Substitutions in a minibinder against a bacterial thioesterase

The target was a bacterial thioesterase, with the sequence: MANETATYRGWKKLPDNRLGHALFSVGMIARVPYFGTVVPNVVRLEPGLCEVTAPKWFGIHNHLGTFHAIAACNLAEVAMGMLSEATVPTSHRWIPKAMNVQYLAKAESGLRAVAKLERIPDFAAVTEGTEMVVPISIYDKHGVEVVHADITTWVTPK

The starting binder had the sequence: DEDFFFSKEALKKIGQIGEKLLEKRGLDFEAAVKDFVDPDDPIQLIVFKVAMEAAKIYFKEKNQ

A model of the two together, with the target as the first chain:
């Protein structure tokens, strides 16, 4: 609790329902307006896990009617950033270092990004710096994985 | 209060405004606030717009 970010504490204070998720997401884009370009809705947030949805709308799809590839990367960044806010204690800082992305199938609907760590690092043992790789799977409305991204973060003590 | 984007009091008030806005759209509050994760569910966009609108109303009233 003392080592939790204000972002994660704020998430926990909100109702775990559509209105609470929307209020959190509005607060998030007030701080990081670029995230707003995918109209994100954070629907699940806990240490090691974030789920966020983004609807398909005319400003997000390419000329072929599919969800724009760069917008999907922005959605992956939202999922990674919020996972990191729920996972990395305030004793440490994190910064994105790299992204590897694979476009696995056509993204023809709104999307749901799931960022999930296999194992949460023991941050008390991190005295210099460590990589925390955040895998993100992005699914269409039929549950088909259309994008996979691995975002490498660099985590250091403050 | 800078612990989060909104204070406890702001969140409560914004939530009350959002509830009224959902009811004005003919939506049952209990049904509208159920947890759905389908990004193409049209109610998700309505709830998001309501949250944005409620926050704008709150800050407009606060500045009076």
């Amino acid at each position: 609790m003392a080592n939790e970010t204000a972002t994660y504490r704020g998430w926990k204070k909100l109702p775990d329902n559509r209105l609470g998720h929307a209020l959190f997401s509005v607060g998030m884009i007030a701080r990081v307006p670029y995230f707003g370009t995918v109209v994100p809705n954070v629907v699940r947030l806990e240490p090691g896990l974030c789920e966020v949805t983004a609807p398909k709308w005319f400003g997000i799809h390419n000329h072929l009617g599919t969800f724009h590839a760069i917008a999907a990367c922005n959605l992956a960044e939202v999922a990674m950033g919020m996972l990191s806010e729920a996972t990395v204690p305030t004793s440490h800082r994190w910064i994105p270092k790299a992204m590897n992305v694979q476009y696995l199938a056509k993204a023809e609907s709104g999307l749901r990004a799931v960022a999930k760590l296999e194992r949460i690092p023991d941050f008390a043992a991190v005295t210099e710096g460590t990589e925390m790789v955040v895998p993100i799977s992005i699914y269409d409305k039929h549950g088909v994985e259309v994008v996979h991204a691995d975002i490498t973060t660099w985590v250091t003590p403050k | 209060d800078e612990d989060f984007f909104f204070s406890k009091e702001a969140l409560k008030k914004i939530g009350q405004i959002g509830e009224k806005l959902l009811e004005k759209r003919g939506l049952d509050f209990e049904a509208a606030v159920k947890d759905f994760v389908d990004p193409d569910d049209p109610i998700q966009l309505i709830v998001f717009k309501v949250a944005m609108e409620a926050a704008k109303i709150y800050f407009k009233e606060k500045n009076q």

All structures were predicted, and every change in binding was a computational judgment of those structures rather than a measurement.

F6V probably impaired binding severely relative to the starting design, the first incumbent. Binder Phe6, in a loop near the N terminus, had rested against target Gly27, and with valine no reliable complex was predicted. Glycine leaves room for a ring to lie close to a helix, a space that valine may have been too short to fill.

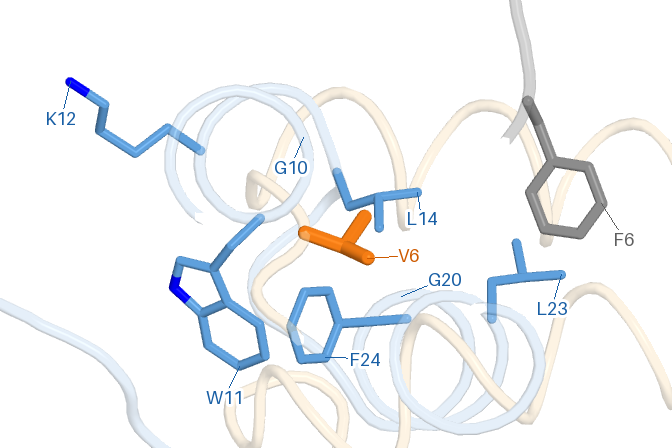
F6V overlaid on the incumbent's pose, with the old side chain in gray, the new one in orange, and target residues including Leu23 and Phe24 in blue. Only one of the repeated predictions is pictured each time, with dashes for its possible hydrogen bonds; the text follows the consensus of the predictions, so the two can differ.

Against the incumbent, A32W was computed to be far worse. Binder Ala32, in the loop between the helices, had only grazed target Arg18, and the candidate could not be placed with confidence. There may have been no room for an indole so near the arginine.

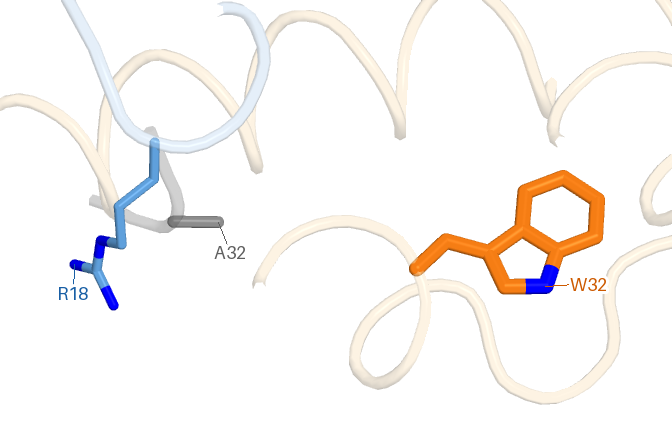
A32W overlaid on the incumbent's pose, beside target Arg18.

After V33I and F48L together, the binder was predicted to hold the target far more loosely than the incumbent did. Binder loop residue Val33 had contacted target Asn17, while Phe48 in helix 2 had covered target Val26, Ile29 and Val39. No dependable pose remained. Leucine may have underfilled that hydrophobic patch, but neither substitution was tested alone.

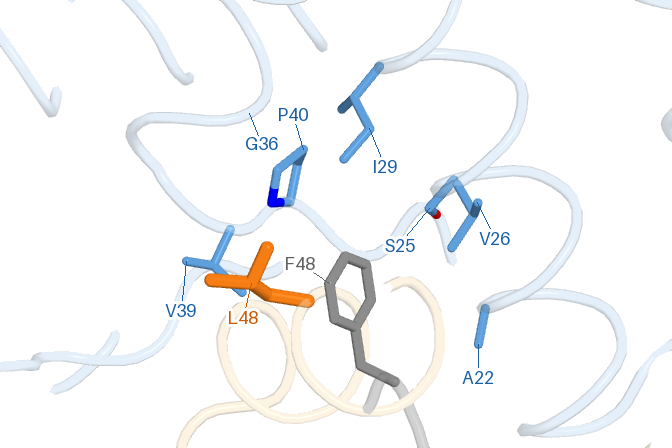
F48L overlaid on the incumbent's pose, near target Val26, Ile29 and Val39.

P39E seemed to diminish predicted affinity sharply. Binder Pro39, in the central loop, had nestled against target Thr53, Gly110 and Leu111, whereas the candidate had no clear binding mode. A flexible, charged glutamate would plausibly sacrifice both the compact contact and the backbone restraint that proline supplied.

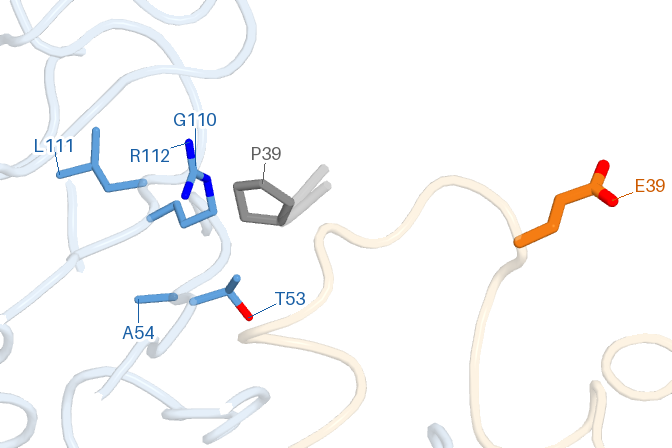
P39E overlaid on the incumbent's pose, near target Thr53, Gly110 and Leu111.

F4V probably impaired binding greatly, according to the model. The ring of binder Phe4, in the N-terminal loop, had lain against target Thr7, Gly10 and Phe24, and the complex became uncertain without it. As at position 6, valine apparently could not replace a broad aromatic face over a target glycine.

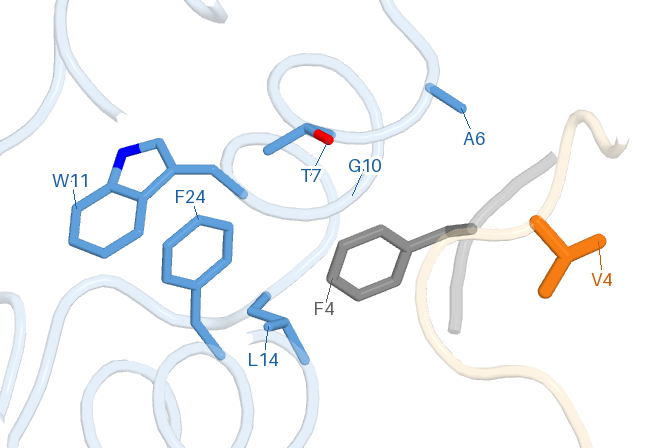
F4V with target residues including Thr7, Gly10 and Phe24.

The pair I17M and F36L ranked far below the incumbent in the predictions. Neither binder Ile17 in helix 1 nor Phe36 in the central loop had touched the target consistently, so the contacts did not explain why no convincing pose emerged. Either residue might have supported the binder's own fold.

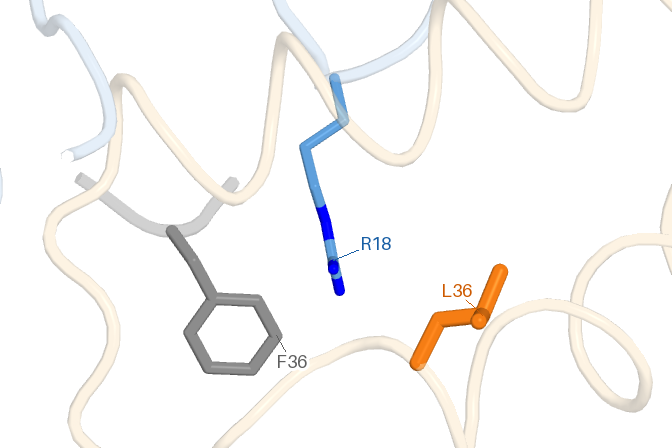
F36L overlaid on the incumbent's pose, with target Arg18.

After I43Q, the binder's modelled hold on the target was much looser than the incumbent's. Binder Ile43 in helix 2 had leaned on target Arg18, and the glutamine candidate was not reliably docked. Arginine has a nonpolar stem beneath its charged tip, which isoleucine may have suited better than an amide did.

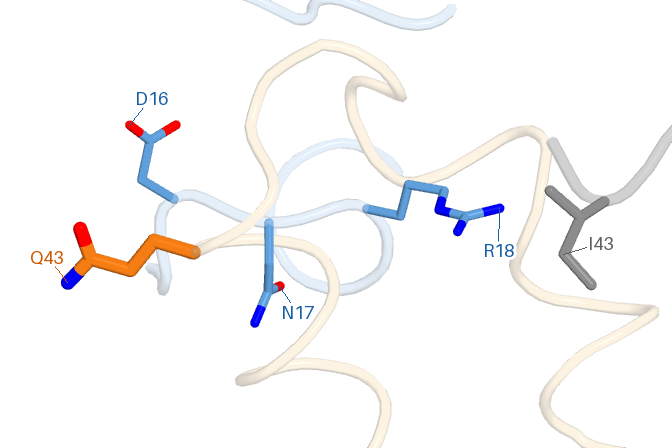
I43Q overlaid on the incumbent's pose, near target Asp16, Asn17 and Arg18.

V47T appeared to reduce computed affinity greatly. Binder Val47, one turn farther along helix 2, had also pressed against target Arg18, and threonine left the pose unresolved. Because the two side chains are nearly the same shape, the likely cost was a hydroxyl in a nonpolar contact.

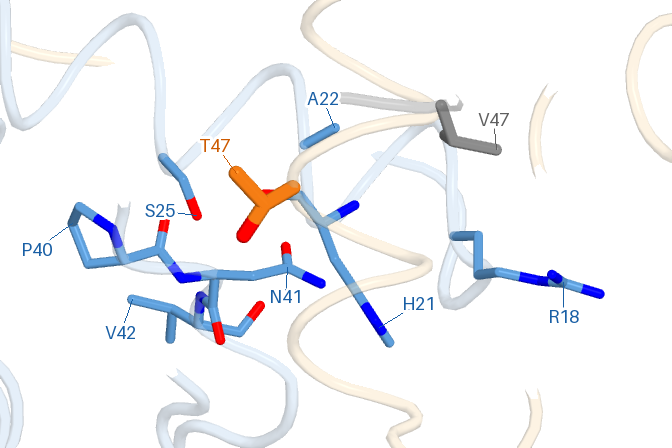
V47T overlaid on the incumbent's pose, near target Arg18, His21 and Ala22.

D41I was predicted to impair binding severely. Binder Asp41, in the central loop, had formed a salt bridge with target Arg18, and no trustworthy complex was obtained with isoleucine. The loss of a negative partner for the arginine was a reasonable explanation.

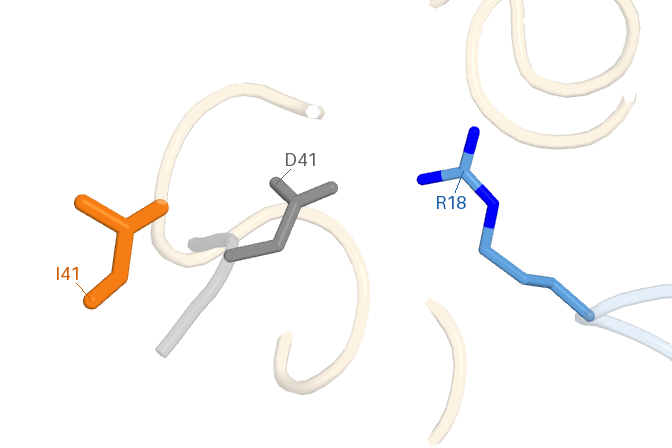
D41I overlaid on the incumbent's pose, beside target Arg18.

Compared with the incumbent, L11A with K34W was computed to be much worse. Binder Leu11 in helix 1 had brushed target Leu14, and loop residue Lys34 had made no lasting target contact. The candidate's placement was uncertain, and these sparse contacts did not show which substitution was responsible.

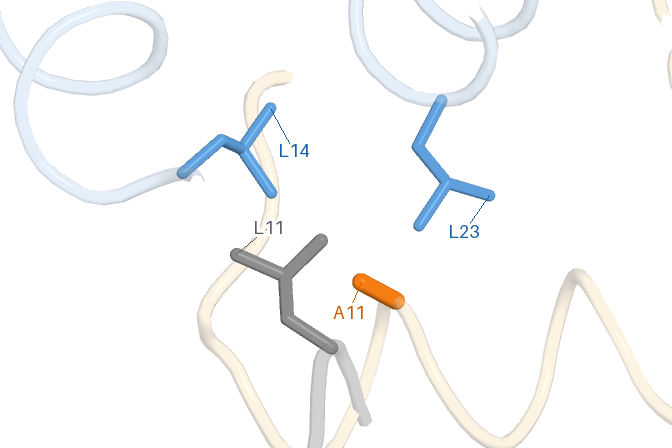
L11A with target Leu14 and Leu23.

After K34E, the binder was expected to hold the target more tightly than the incumbent did. Neither lysine nor glutamate at this binder loop position contacted the target steadily. Elsewhere, binder Phe4 gained packing against target Ala6 and binder Phe6 against target Val26, while the salt bridge from binder Asp3 to target Arg9 disappeared. The charge reversal may have made the loop more compatible with the positive target Arg18. K34E was carried forward in the new incumbent.

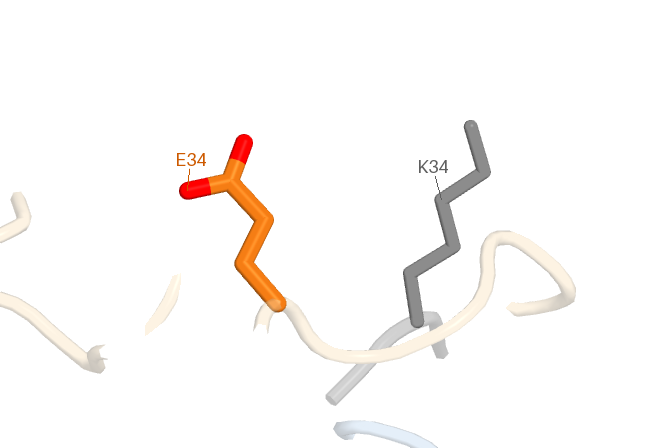
K34E, with the previous binder overlaid on the new pose and no target residue close enough to be drawn.

L11Y seemed to diminish predicted affinity steeply. In the K34E incumbent, binder Leu11 had packed against target Leu14, but tyrosine yielded no credible pose. The larger ring may have been hard to accommodate with the rest of the interface as it then stood.

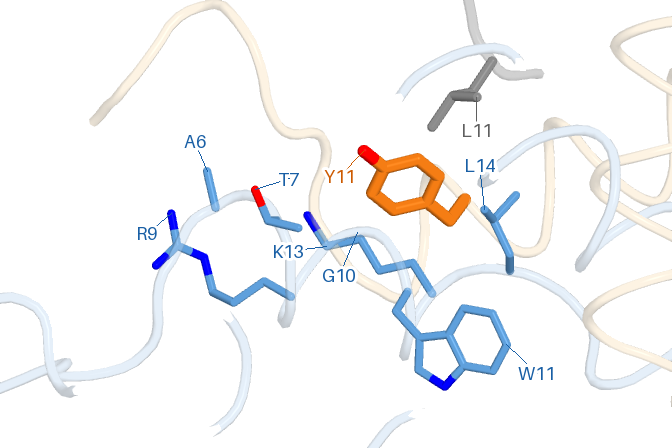
L11Y overlaid on the incumbent's pose, near target Gly10, Lys13 and Leu14.

D38G probably weakened binding a great deal, as modelled. Binder Asp38 in the central loop had only skimmed target Lys141, and glycine made no steady contact. Binder Ala31 and Glu34 gained polar interactions with target Arg18, and binder Ala32 gained a backbone hydrogen bond with target Leu19. However, binder Leu22 lost its packing against target Leu19, as did binder Val37 against target Val43 and Thr53. Glycine may have loosened the loop, costing more in packing than the new bonds returned.

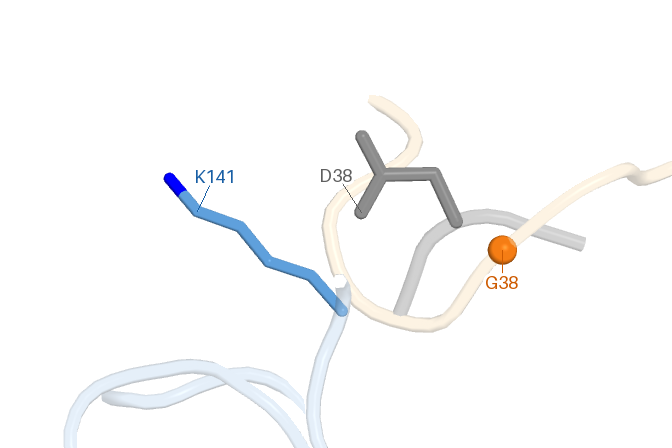
D38G with target Lys141.

V47I was computed to fall far short of the incumbent. Binder Val47 by then lay against both Arg18 and Leu19 of the target, and the isoleucine candidate had no well-defined pose. In this background, the site may have been too snug for an extra carbon.

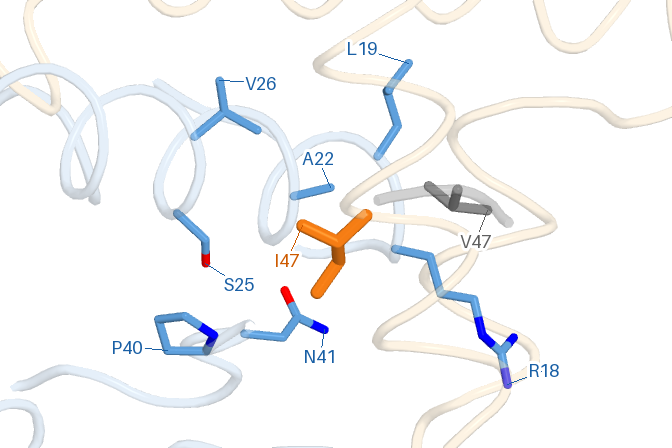
V47I overlaid on the incumbent's pose, near target Arg18, Leu19 and Ala22.

After L11Y and Q44N together, the binder was predicted to grip the target more tightly than the incumbent did. Binder Tyr11 kept the contact with target Leu14 and also reached target Leu23, which binder Ala51 ceased to pack against. In helix 2, binder Gln44 had hydrogen-bonded to target Asn41 and Thr53, whereas the shorter Asn44 bonded to target Arg18. Since L11Y alone had fared very poorly, Q44N made the difference in the presence of tyrosine, perhaps by letting the binder settle so that the ring fitted. Q44N was not tested by itself, and both substitutions joined K34E in the incumbent.

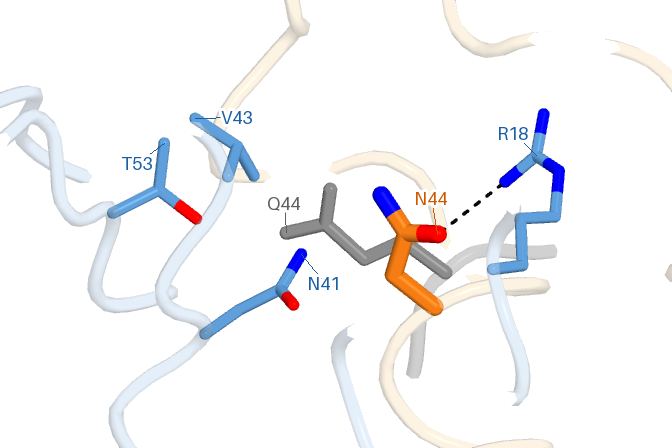
Q44N with target Arg18, Asn41, Val43 and Thr53.

F29P seemed to enhance predicted affinity. Binder Phe29, in the central loop, had packed against target Leu19 and made a backbone hydrogen bond to target Asn17, while proline touched both only lightly. In exchange, the backbones of binder Ala31 and Ala32 gained hydrogen bonds to target Arg18, and binder Ala51 regained target Leu23. Proline may have held the loop in a shape that presented its backbone to the arginine. This candidate became the incumbent.

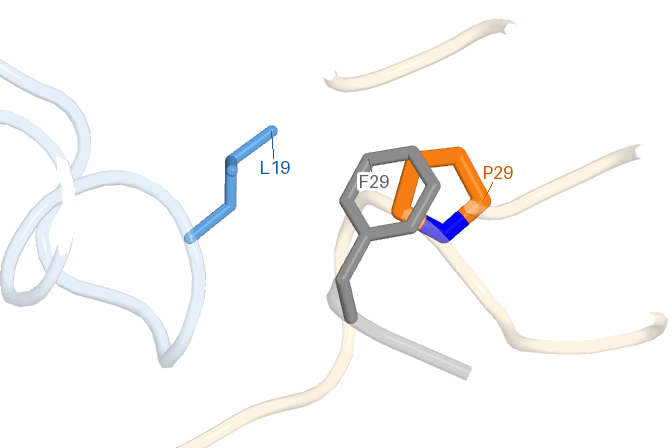
F29P with target Leu19.

V47I, applied to this incumbent, probably made no real difference to modelled binding. Binder Ile47 contacted target Arg18 and Leu19 as valine had, while packing against that arginine was gained by binder Ala31 and lost by binder Ile43. The intervening substitutions had perhaps made room for isoleucine, but it offered no advantage and Val47 was retained.

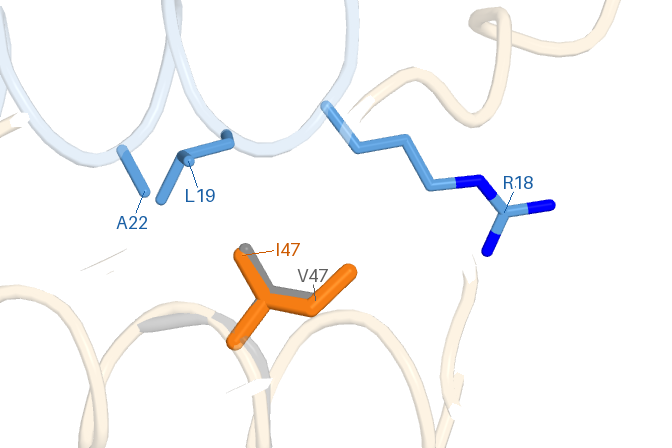
V47I with target Arg18, Leu19 and Ala22.

Relative to the incumbent, D41W was computed to be worse. The salt bridge from binder Asp41 to target Arg18 gave way to a glancing tryptophan contact, and binder Ala32 and Asn44 also lost their hydrogen bonds to that arginine. Together with D41I, this suggested that the carboxylate helped position the arginine for its other partners.

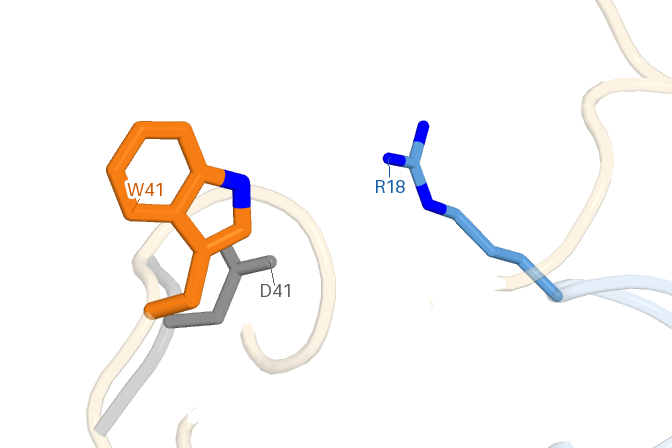
D41W with target Arg18.

After G15Y and L22V, both in helix 1, the binder was expected to hold the target far more loosely than the incumbent did. Binder Gly15 had scarcely met target Leu19 and Leu23. Tyr15 packed against that Leu19, but Val22 lost the contact that binder Leu22 had made with it. Although binder Phe36 gained packing with target Lys141, the backbones of binder Phe4 and Phe5 lost hydrogen bonds to target Arg31, and binder Tyr11 lost its bond to the backbone of target Leu23. The new tyrosine may have wedged helix 1 outward, but the two effects were not separated, and neither substitution was kept.

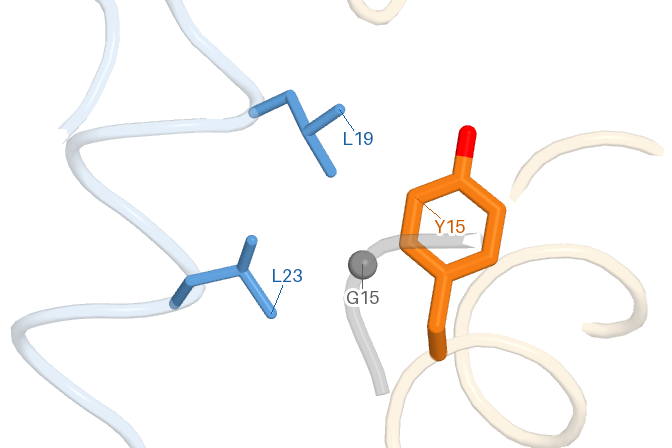
G15Y with target Leu19 and Leu23.

The best design overall carried L11Y, F29P, K34E and Q44N, had a confidently predicted interface and ranked far above the start. Its sequence was: DEDFFFSKEAYKKIGQIGEKLLEKRGLDPEAAVEDFVDPDDPINLIVFKVAMEAAKIYFKEKNQ

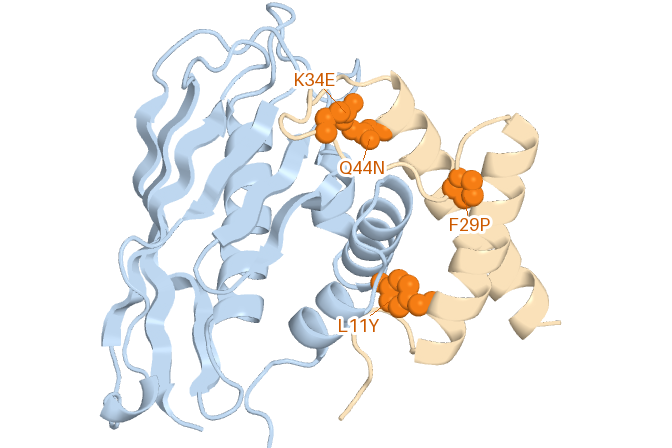
The whole final complex, with the target in pale blue, the binder in pale orange and side chains differing from the start as orange spheres.

The predictions favored a binder that surrounded target Arg18. In the best design, binder Glu34 and Asp41 formed salt bridges with it, Asn44 and the backbones of Ala31 and Ala32 supplied hydrogen bonds, and Val33, Ile43 and Val47 provided nonpolar packing. Proline at binder position 29 appeared to support this arrangement. Farther along the loop, compact side chains suited the target's surface, with binder Val37 on target Val43 and Thr53, and binder Pro39 on target Thr53, Gly110 and Leu111.

The predictions also favored large rings against the target's helices. Binder Phe4, Phe5 and Phe6 covered the region around target Gly10, Phe24 and Gly27, and binder Phe48 covered target Val26, Ile29 and Val39. Binder Leu22 met target Leu19, while binder Tyr11 spanned target Leu14 and Leu23 but was favored only alongside Asn44. The changes to avoid in the binder, on this computed evidence, were valine at 4 or 6, bulk at 32, glycine at 38, glutamate at 39, hydrophobic residues at 41 and polar ones at 43 or 47.